# Fitting a nanobody to a mixed acidic and hydrophobic surface

A surface that mixes carboxylates, hydrophobic side chains and an exposed strand poses a problem of desolvation: a binder must cover the nonpolar groups without leaving charges or backbone amides stripped of water and short of partners. The site considered here, on an LLM class flavin-dependent oxidoreductase from an unclassified Dietzia, is such a surface. All structures and changes in binding described below are predictions, and none is a measurement.

Target sequence, possibly a single domain: TEAPTARIDKPQVMAGINVIVADTDEEAQREFTTLQQMFLDLRAGRRRKIQPPVDPAQFAGSSPGMLEISAVGSPETVKAQLDEFVERTGADELITVTYAFDPAVRNRSIELLAELWF

Starting nanobody: QVQLVESGGGLVQPGGSLRLSCAASGSDLRIYRMGWYRQAPGKQRELVAHINSYGRTYYADSVKGRFTISRDNAKNTVYLQMNSLKPEDTAVYYCNEEKWGPNPATGGFRLLPLSWGQGTQVTVSS

Computed backbone of the complex, before any changes:
Amino acid sequence: TEAPTARIDKPQVMAGINVIVADTDEEAQREFTTLQQMFLDLRAGRRRKIQPPVDPAQFAGSSPGMLEISAVGSPETVKAQLDEFVERTGADELITVTYAFDPAVRNRSIELLAELWF
Amino acid sequence: QVQLVESGGGLVQPGGSLRLSCAASGSDLRIYRMGWYRQAPGKQRELVAHINSYGRTYYADSVKGRFTISRDNAKNTVYLQMNSLKPEDTAVYYCNEEKWGPNPATGGFRLLPLSWGQGTQVTVSS
């Protein structure tokens, strides 16, 4: 009686967000420092290859701008952050970007993110 | 099993009002975007309104100012208040719930239909 395969929709709200999901909040924060370093380099006019993670304490008290568009933590933490982001933006489609030095970390983050809503 | 049951349809004269209800069982509507769609004979199903889990609403242009979507989380029910009804509003109205799922084309996520109700007929006629 139907083939309800795709949404028949009017305007959609698409929003982008950086995501790092790890098994723990602490692991995710460490891996996130790669992106934090990249942002600092860009602001300073420096170009470097992607950098390995560093101690997150180096960014304590840093500019919060990039954290406004990032979800970083365990699956539970990221779920809460994404829920808040969706509430704030009204998004019905998310474009996620994962910056991680180690491809295994990137792949794990993507896997955990995909499991978040199932 | 999630079940959505629409009610409140009927026959009404132009300019009249109806309130549709969509009661859910087996699912907590607080965590889903809920929508109302309609399908007139021979036409494609079209979006009428949706309300996300935080209360943000959207309305199709054809119903703005006349229809209001709302939810009552205590009753696990979504409503569509339809005022100033016109003959072109005649259709079967369906409730649905949507959840986030992967979008392989982009590597991101999108809201996708999860469940549909059976529909309730609204007829606007003299």

Numbering is sequential along each chain and follows no antibody scheme. In the starting model, the nanobody's CDR3 lies along the target strand bearing Leu94, CDR2 meets the helix bearing Asp83 and Glu87, and CDR1 forms a salt bridge to target Asp92. Each variant is made from the working design, the best so far, and compared with it. All mutations are in the binder.

## W100F, T106S and F109L

With W100F, T106S and F109L in CDR3, predicted affinity falls. In the working design, Trp100 rests against target Val86, Ala91 through Leu94, and Trp117. Binder Thr106 touches target Ile95, and Phe109 meets target Thr96, Leu113, Ala114 and Trp117. Each replacement is smaller and may cover less of this surface, but the variant has no reliable pose in which to check.

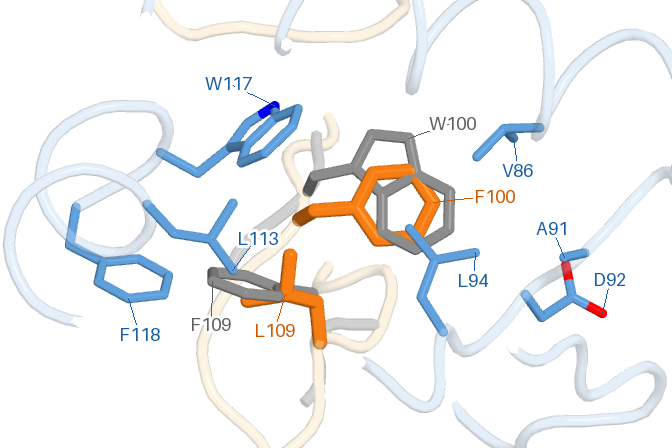
W100F and F109L, with old side chains gray, new ones orange and target residues, including Val86, Leu94 and Trp117, blue. Dashes in these pictures mark polar contacts in a single prediction; a bond that most other predictions lack is treated as absent in the text.

## Y54D, W100Y and F109N

The variant carrying Y54D, W100Y and F109N ranks far lower. Tyr54 of CDR2 lies against target Asp83 and Glu87, where an aspartate would probably be repelled. In CDR3, tyrosine shrinks the ring at position 100 and asparagine brings an amide into largely hydrophobic surroundings. Any of these could matter, and the new contacts are uncertain.

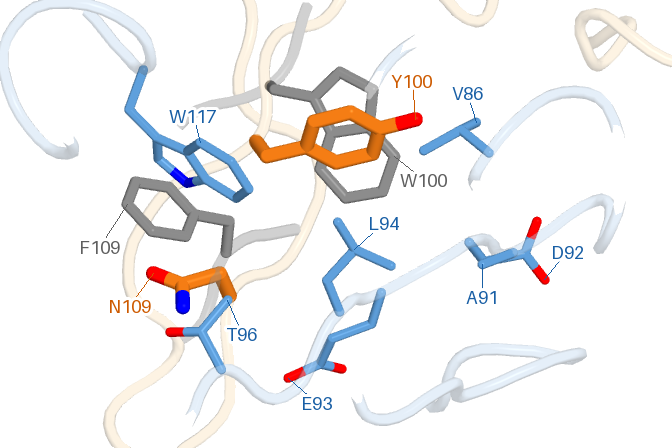
W100Y and F109N beside target Val86, Leu94, Thr96 and Trp117.

## R56S, W100Y and L111W

Together, R56S, W100Y and L111W come out behind in the prediction. Arg56 of CDR2 hydrogen-bonds to the backbone of target Arg88, which serine may be too short to reach. Leu111 of CDR3 pairs its backbone with that of target Asp92, where a bulky indole might interfere. With Trp100 also replaced and no dependable pose, the causes cannot be separated.

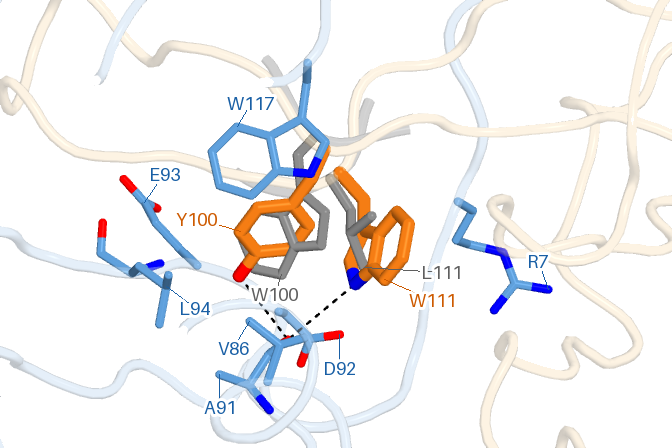
W100Y and L111W with target Arg7, Val86, Asp92 and Trp117.

## R56Y

R56Y alone ranks worse. Besides its backbone partner at target Arg88, the binder's arginine lies against target Gly90. The tyrosine cannot be placed with confidence, but a flexible hydrogen-bond donor plausibly suits the end of this helix better than a rigid ring does.

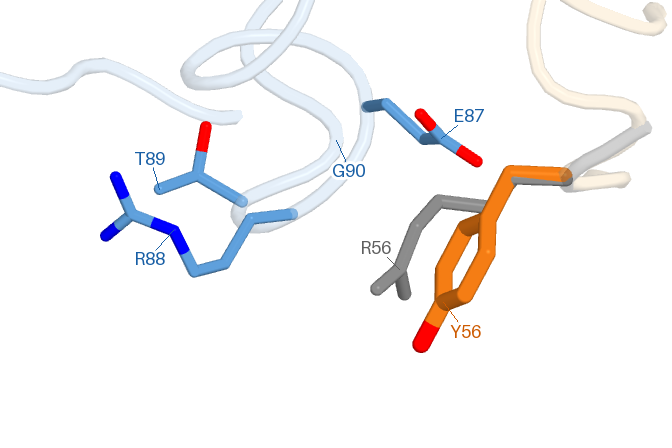
R56Y, laid onto the earlier pose, near target Glu87, Arg88 and Gly90.

## H50Y and L111F

The modelled interface deteriorates with H50Y and L111F. His50 of CDR2 has no consistent target contact, whereas Leu111 meets target Asp92 through both packing and a backbone hydrogen bond. Phenylalanine might crowd that pairing, although the pose is unresolved and an indirect effect of Tyr50 remains possible.

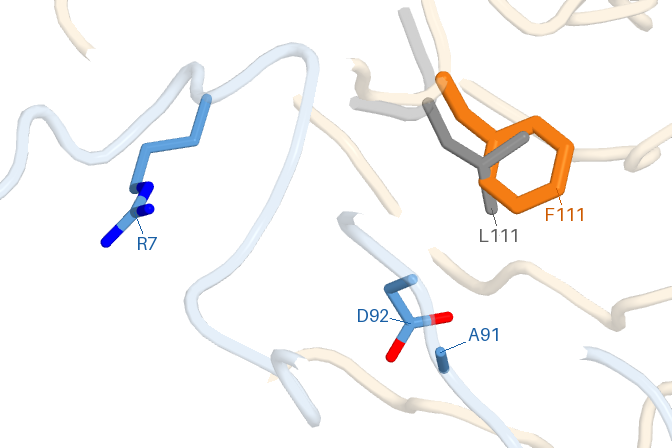
L111F beside target Arg7, Ala91 and Asp92.

## R33N and P102I

Predicted affinity falls sharply with R33N and P102I. Arg33 of CDR1 forms the salt bridge with target Asp92, despite sitting near the like charge of target Arg7, and neutral asparagine cannot replace it. Pro102 touches target Phe118 and may also stiffen CDR3. Either loss could explain why no reliable pose emerges.

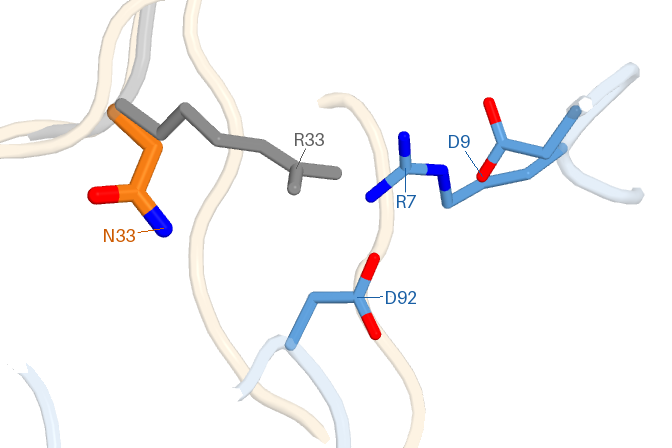
R33N, laid onto the earlier pose, with target Arg7, Asp9 and Asp92.

## N52H

N52H, in CDR2, ranks better and is carried forward. Asn52 only grazes target Val86 and Gly90, and the histidine has no consistent contact, so local interactions do not explain the gain. The pose shifts, bringing framework Arg45 against target Pro4 and Ala6, while binder Tyr54 loses its hydrogen bond to target Asp83. The benefit may lie in this reseating.

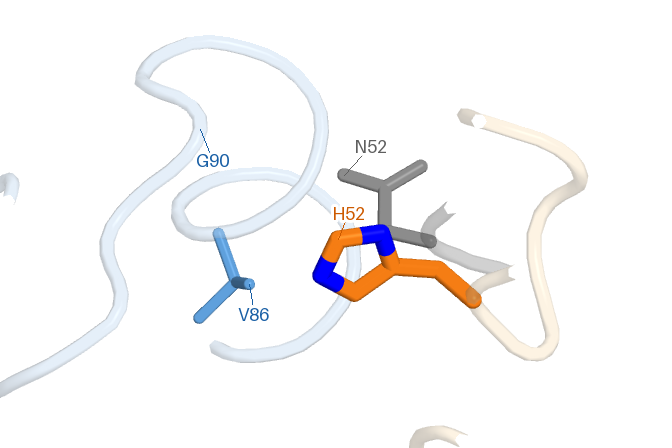
N52H near target Val86 and Gly90.

## G107S and F109I

Against the new working design, G107S with F109I ranks far worse. Binder Gly107 just reaches target Thr96, while Phe109 pairs its backbone with target Leu94 and covers Thr96, Leu113, Trp117 and Phe118. Serine may restrict the loop, and β-branched isoleucine may fit less well than the ring, but no trustworthy pose confirms either idea.

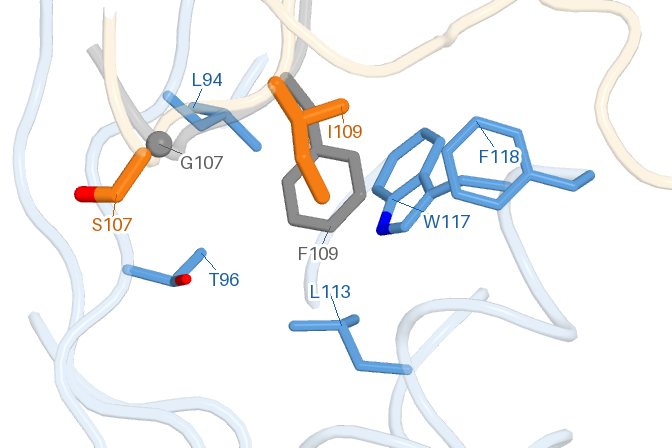
G107S and F109I beside target Leu94, Thr96, Leu113 and Trp117.

## H50Y, G108Y and F109I

Combining H50Y, G108Y and F109I lowers predicted affinity. In a shifted pose, Tyr108 reaches target Met14, Glu93 and Ile95, whereas glycine made only marginal contact. However, Ile109 loses target Thr96 and Leu113 while keeping its backbone bond, and Tyr50 lacks the contact that His50 now makes with target Lys10. The added packing apparently does not offset the losses.

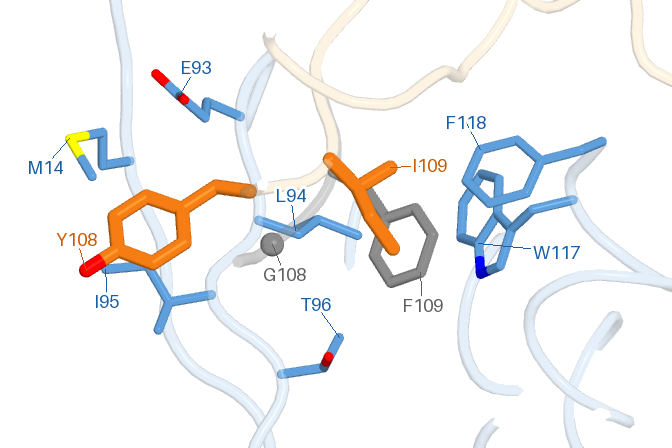
G108Y and F109I with target Met14, Glu93, Ile95 and Trp117.

## Y58H and W100L

The pair Y58H and W100L comes out far behind in the prediction. Tyr58 of CDR2 rests on target Lys10, and Trp100 spans target Val86, Leu94 and Trp117. Leucine is hydrophobic but lacks the broad face of an indole. That is a plausible cause, though the new contacts are unknown and His58 may contribute.

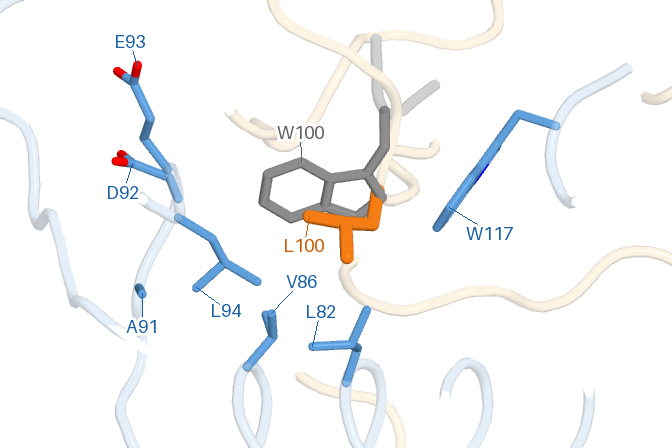
W100L among target Leu82, Val86, Leu94 and Trp117.

## R56V and W100G

With R56V and W100G, the modelled interface deteriorates severely. Valine cannot supply the side-chain hydrogen bond that Arg56 now gives to the backbone of target Glu87. Glycine removes all of the indole's packing and probably loosens CDR3. The variant settles into no convincing pose.

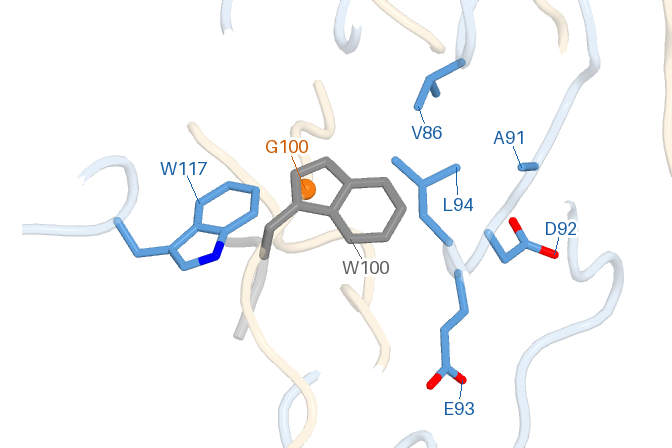
W100G with target Val86, Asp92, Leu94 and Trp117.

## R30Q and Y54L

Predicted affinity rises with R30Q and Y54L, and both enter the working design. In CDR1, Arg30 lay against target Trp117 and Phe118 and hydrogen-bonded to the latter's backbone, whereas Gln30 only brushes that region. Leu54 keeps contact with target Glu87 and exchanges Val86 for Asp83, while binder Arg56 gains packing and a backbone hydrogen bond with Glu87. A closer fit of CDR2 may be responsible, but neither mutation is tested alone.

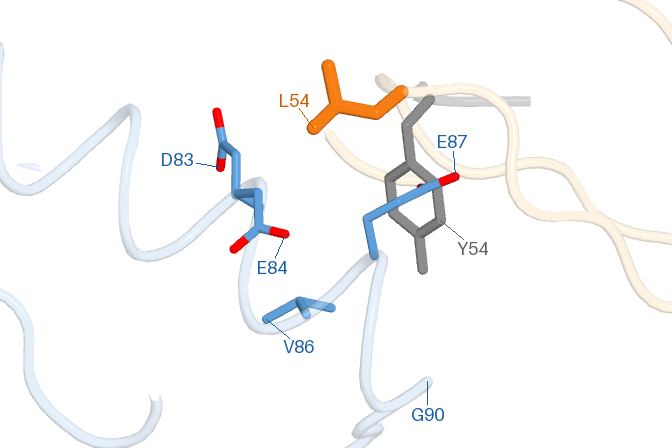
Y54L beside target Asp83, Val86 and Glu87.

## R110E

The single mutation R110E ranks far lower. Arg110 of CDR3 lies against target Glu93, next to Asp92. Reversing its charge would put a carboxylate into an already acidic patch, so repulsion is the likely explanation, even though the variant's own pose is uncertain.

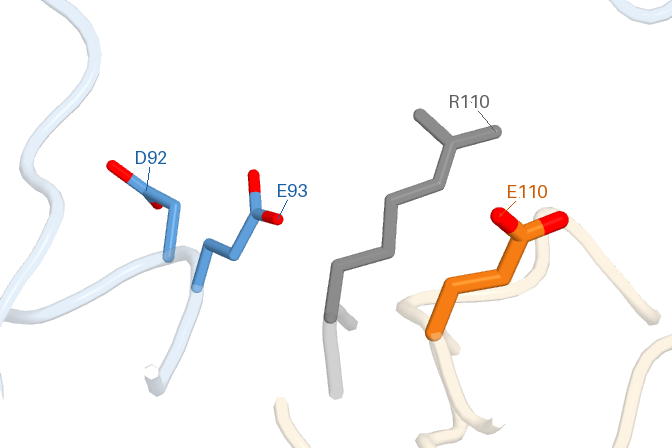
R110E, laid onto the earlier pose, next to target Asp92 and Glu93.

## L54Y, F109L and L112Q

The variant with L54Y, F109L and L112Q ranks worse. Tyr54 returns to target Val86 and Glu87, and binder Arg56 loses its recent gains at Glu87 along with its packing against target Gly90. Leu109 keeps its backbone bond and trades packing on target Thr96 for Leu94. Position 112 has no consistent contact before or after. The losses suggest that leucine at 54 seats CDR2 better, without isolating that effect.

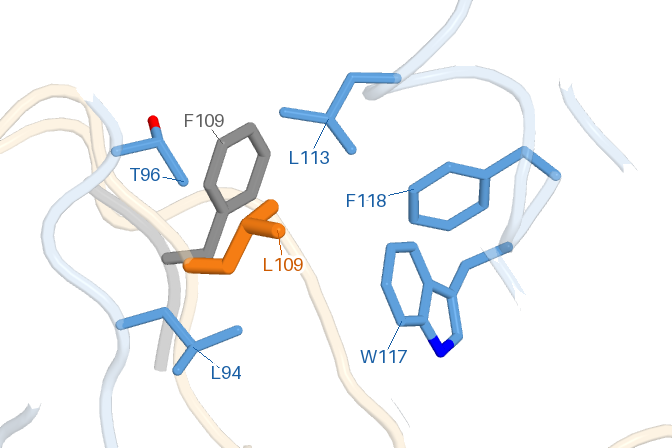
F109L with target Leu94, Thr96, Leu113 and Trp117.

## F109L

On its own, F109L comes out behind in the prediction. The backbone bond to target Leu94 survives, but the side chain gives up target Thr96, Leu113 and Trp117 and reaches only Phe118. In this pose, leucine appears to fill the space less well than phenylalanine.

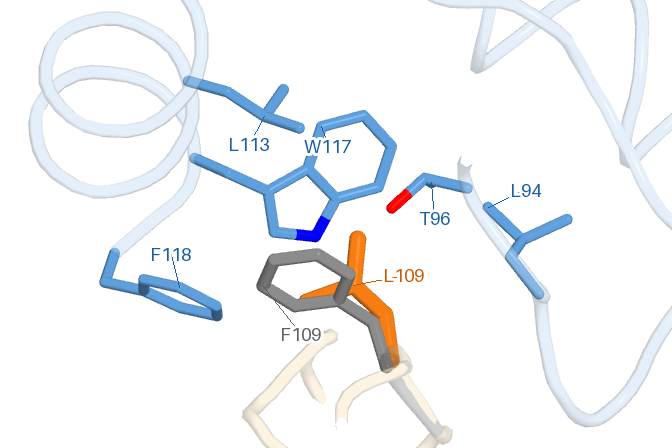
F109L near target Leu94, Leu113, Trp117 and Phe118.

## L54N and L111N

L54N and L111N bring a steep fall in predicted affinity. Leu54 rests against target Asp83 and Glu87, and Leu111 pairs with the backbone of target Asp92. Asparagine is costlier to desolvate and can compete for backbone hydrogen bonds, which could harm either site. No reliable pose shows which is affected.

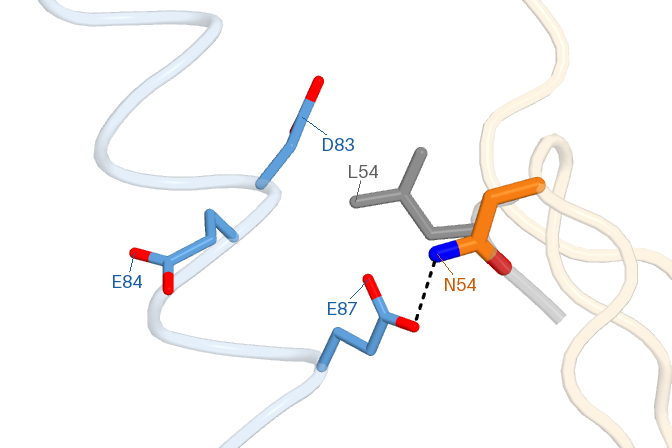
L54N beside target Asp83, Glu84 and Glu87.

## L114V

L114V, in CDR3, ranks lower. Neither side chain consistently touches the target, so the effect is presumably indirect. Framework Arg45 and Leu47 lose backbone hydrogen bonds with target Arg7, and binder Tyr37 leaves target Ala6. New contacts from Leu54 to target Glu87 and from Leu111 to target Asp92 seem insufficient compensation.

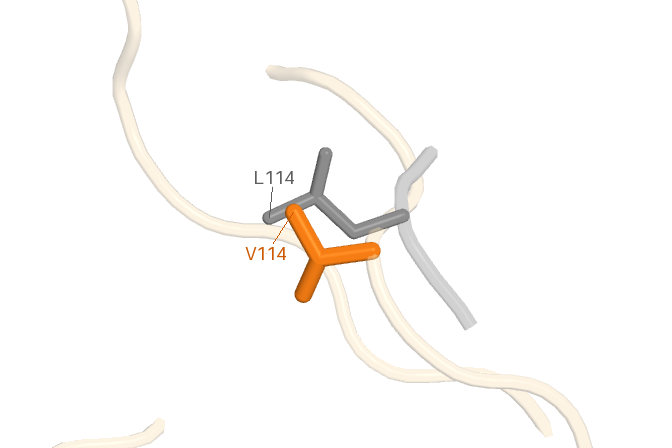
L114V, with no target residue close enough to be drawn.

## Q30R, F109L and L114V

With Q30R, F109L and L114V, the modelled interface improves greatly, and all three are kept. The pose shifts, and the restored Arg30 forms a salt bridge with target Asp83 instead of returning to the target's C-terminus. Leu109 retains its backbone bond and sits against target Leu94 and Leu113, while Val114 now reaches target Trp117. Binder Tyr32, His52 and Arg56 gain contacts with target Phe118, Gly90 and Gln12, respectively, and Arg33 no longer lies near the like charge of target Lys10.

F109L and L114V each rank worse alone, so their value appears to depend on context. The salt bridge may favor an orientation that suits the smaller side chains, but Q30R is not tested separately and cannot take sole credit.

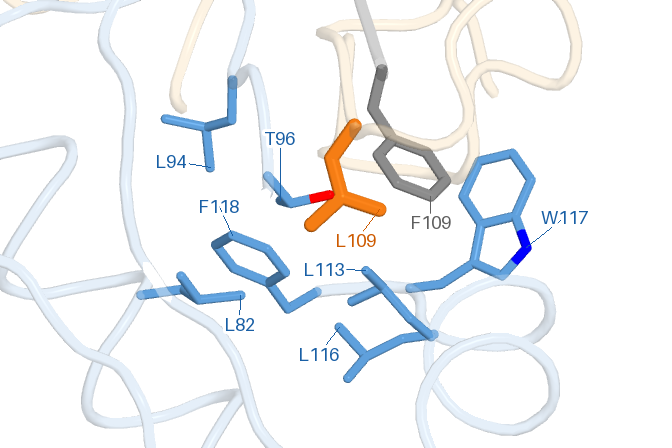
F109L among target Leu82, Leu94, Leu113 and Trp117.

## The design carrying N52H, Y54L, F109L and L114V

This last variant is the best overall and ranks far above the starting nanobody in the prediction. Position 30 has returned to its original arginine, leaving four net mutations.

Final sequence: QVQLVESGGGLVQPGGSLRLSCAASGSDLRIYRMGWYRQAPGKQRELVAHIHSLGRTYYADSVKGRFTISRDNAKNTVYLQMNSLKPEDTAVYYCNEEKWGPNPATGGLRLLPVSWGQGTQVTVSS

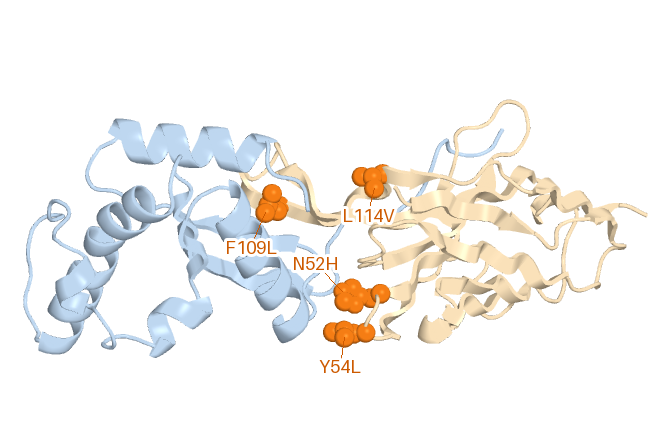
The whole final complex, with the target pale blue, the binder pale orange and side chains that differ from the start as orange spheres.

## What the target asks of a binder

The predictions favor a CDR3 that combines backbone pairing with hydrophobic cover. Binder positions 109 and 111 hydrogen-bond to the main chain of target Leu94 and Asp92, while Trp100 spreads across target Val86, Leu94 and Phe118. Every variant lacking that tryptophan ranks lower, although each carries other mutations. Position 109 favors a hydrophobic residue matched to the pose: phenylalanine earlier, leucine alongside Arg30 and Val114.

Around this core, the models favor arginines facing the target's acids: Arg30 at Asp83, Arg33 and Arg56 at Asp92, and Arg110 at Glu93. In CDR2, they favor histidine at 52 and, less directly, leucine at 54.

The clearest things to avoid are an acid at 110 and tyrosine at 56. Combined mutations also argue against smaller residues at 100, small polar residues at 54, 109 and 111, isoleucine at 109 and aromatics at 111. These preferences belong to particular poses, and deserve retesting when the modelled binder shifts.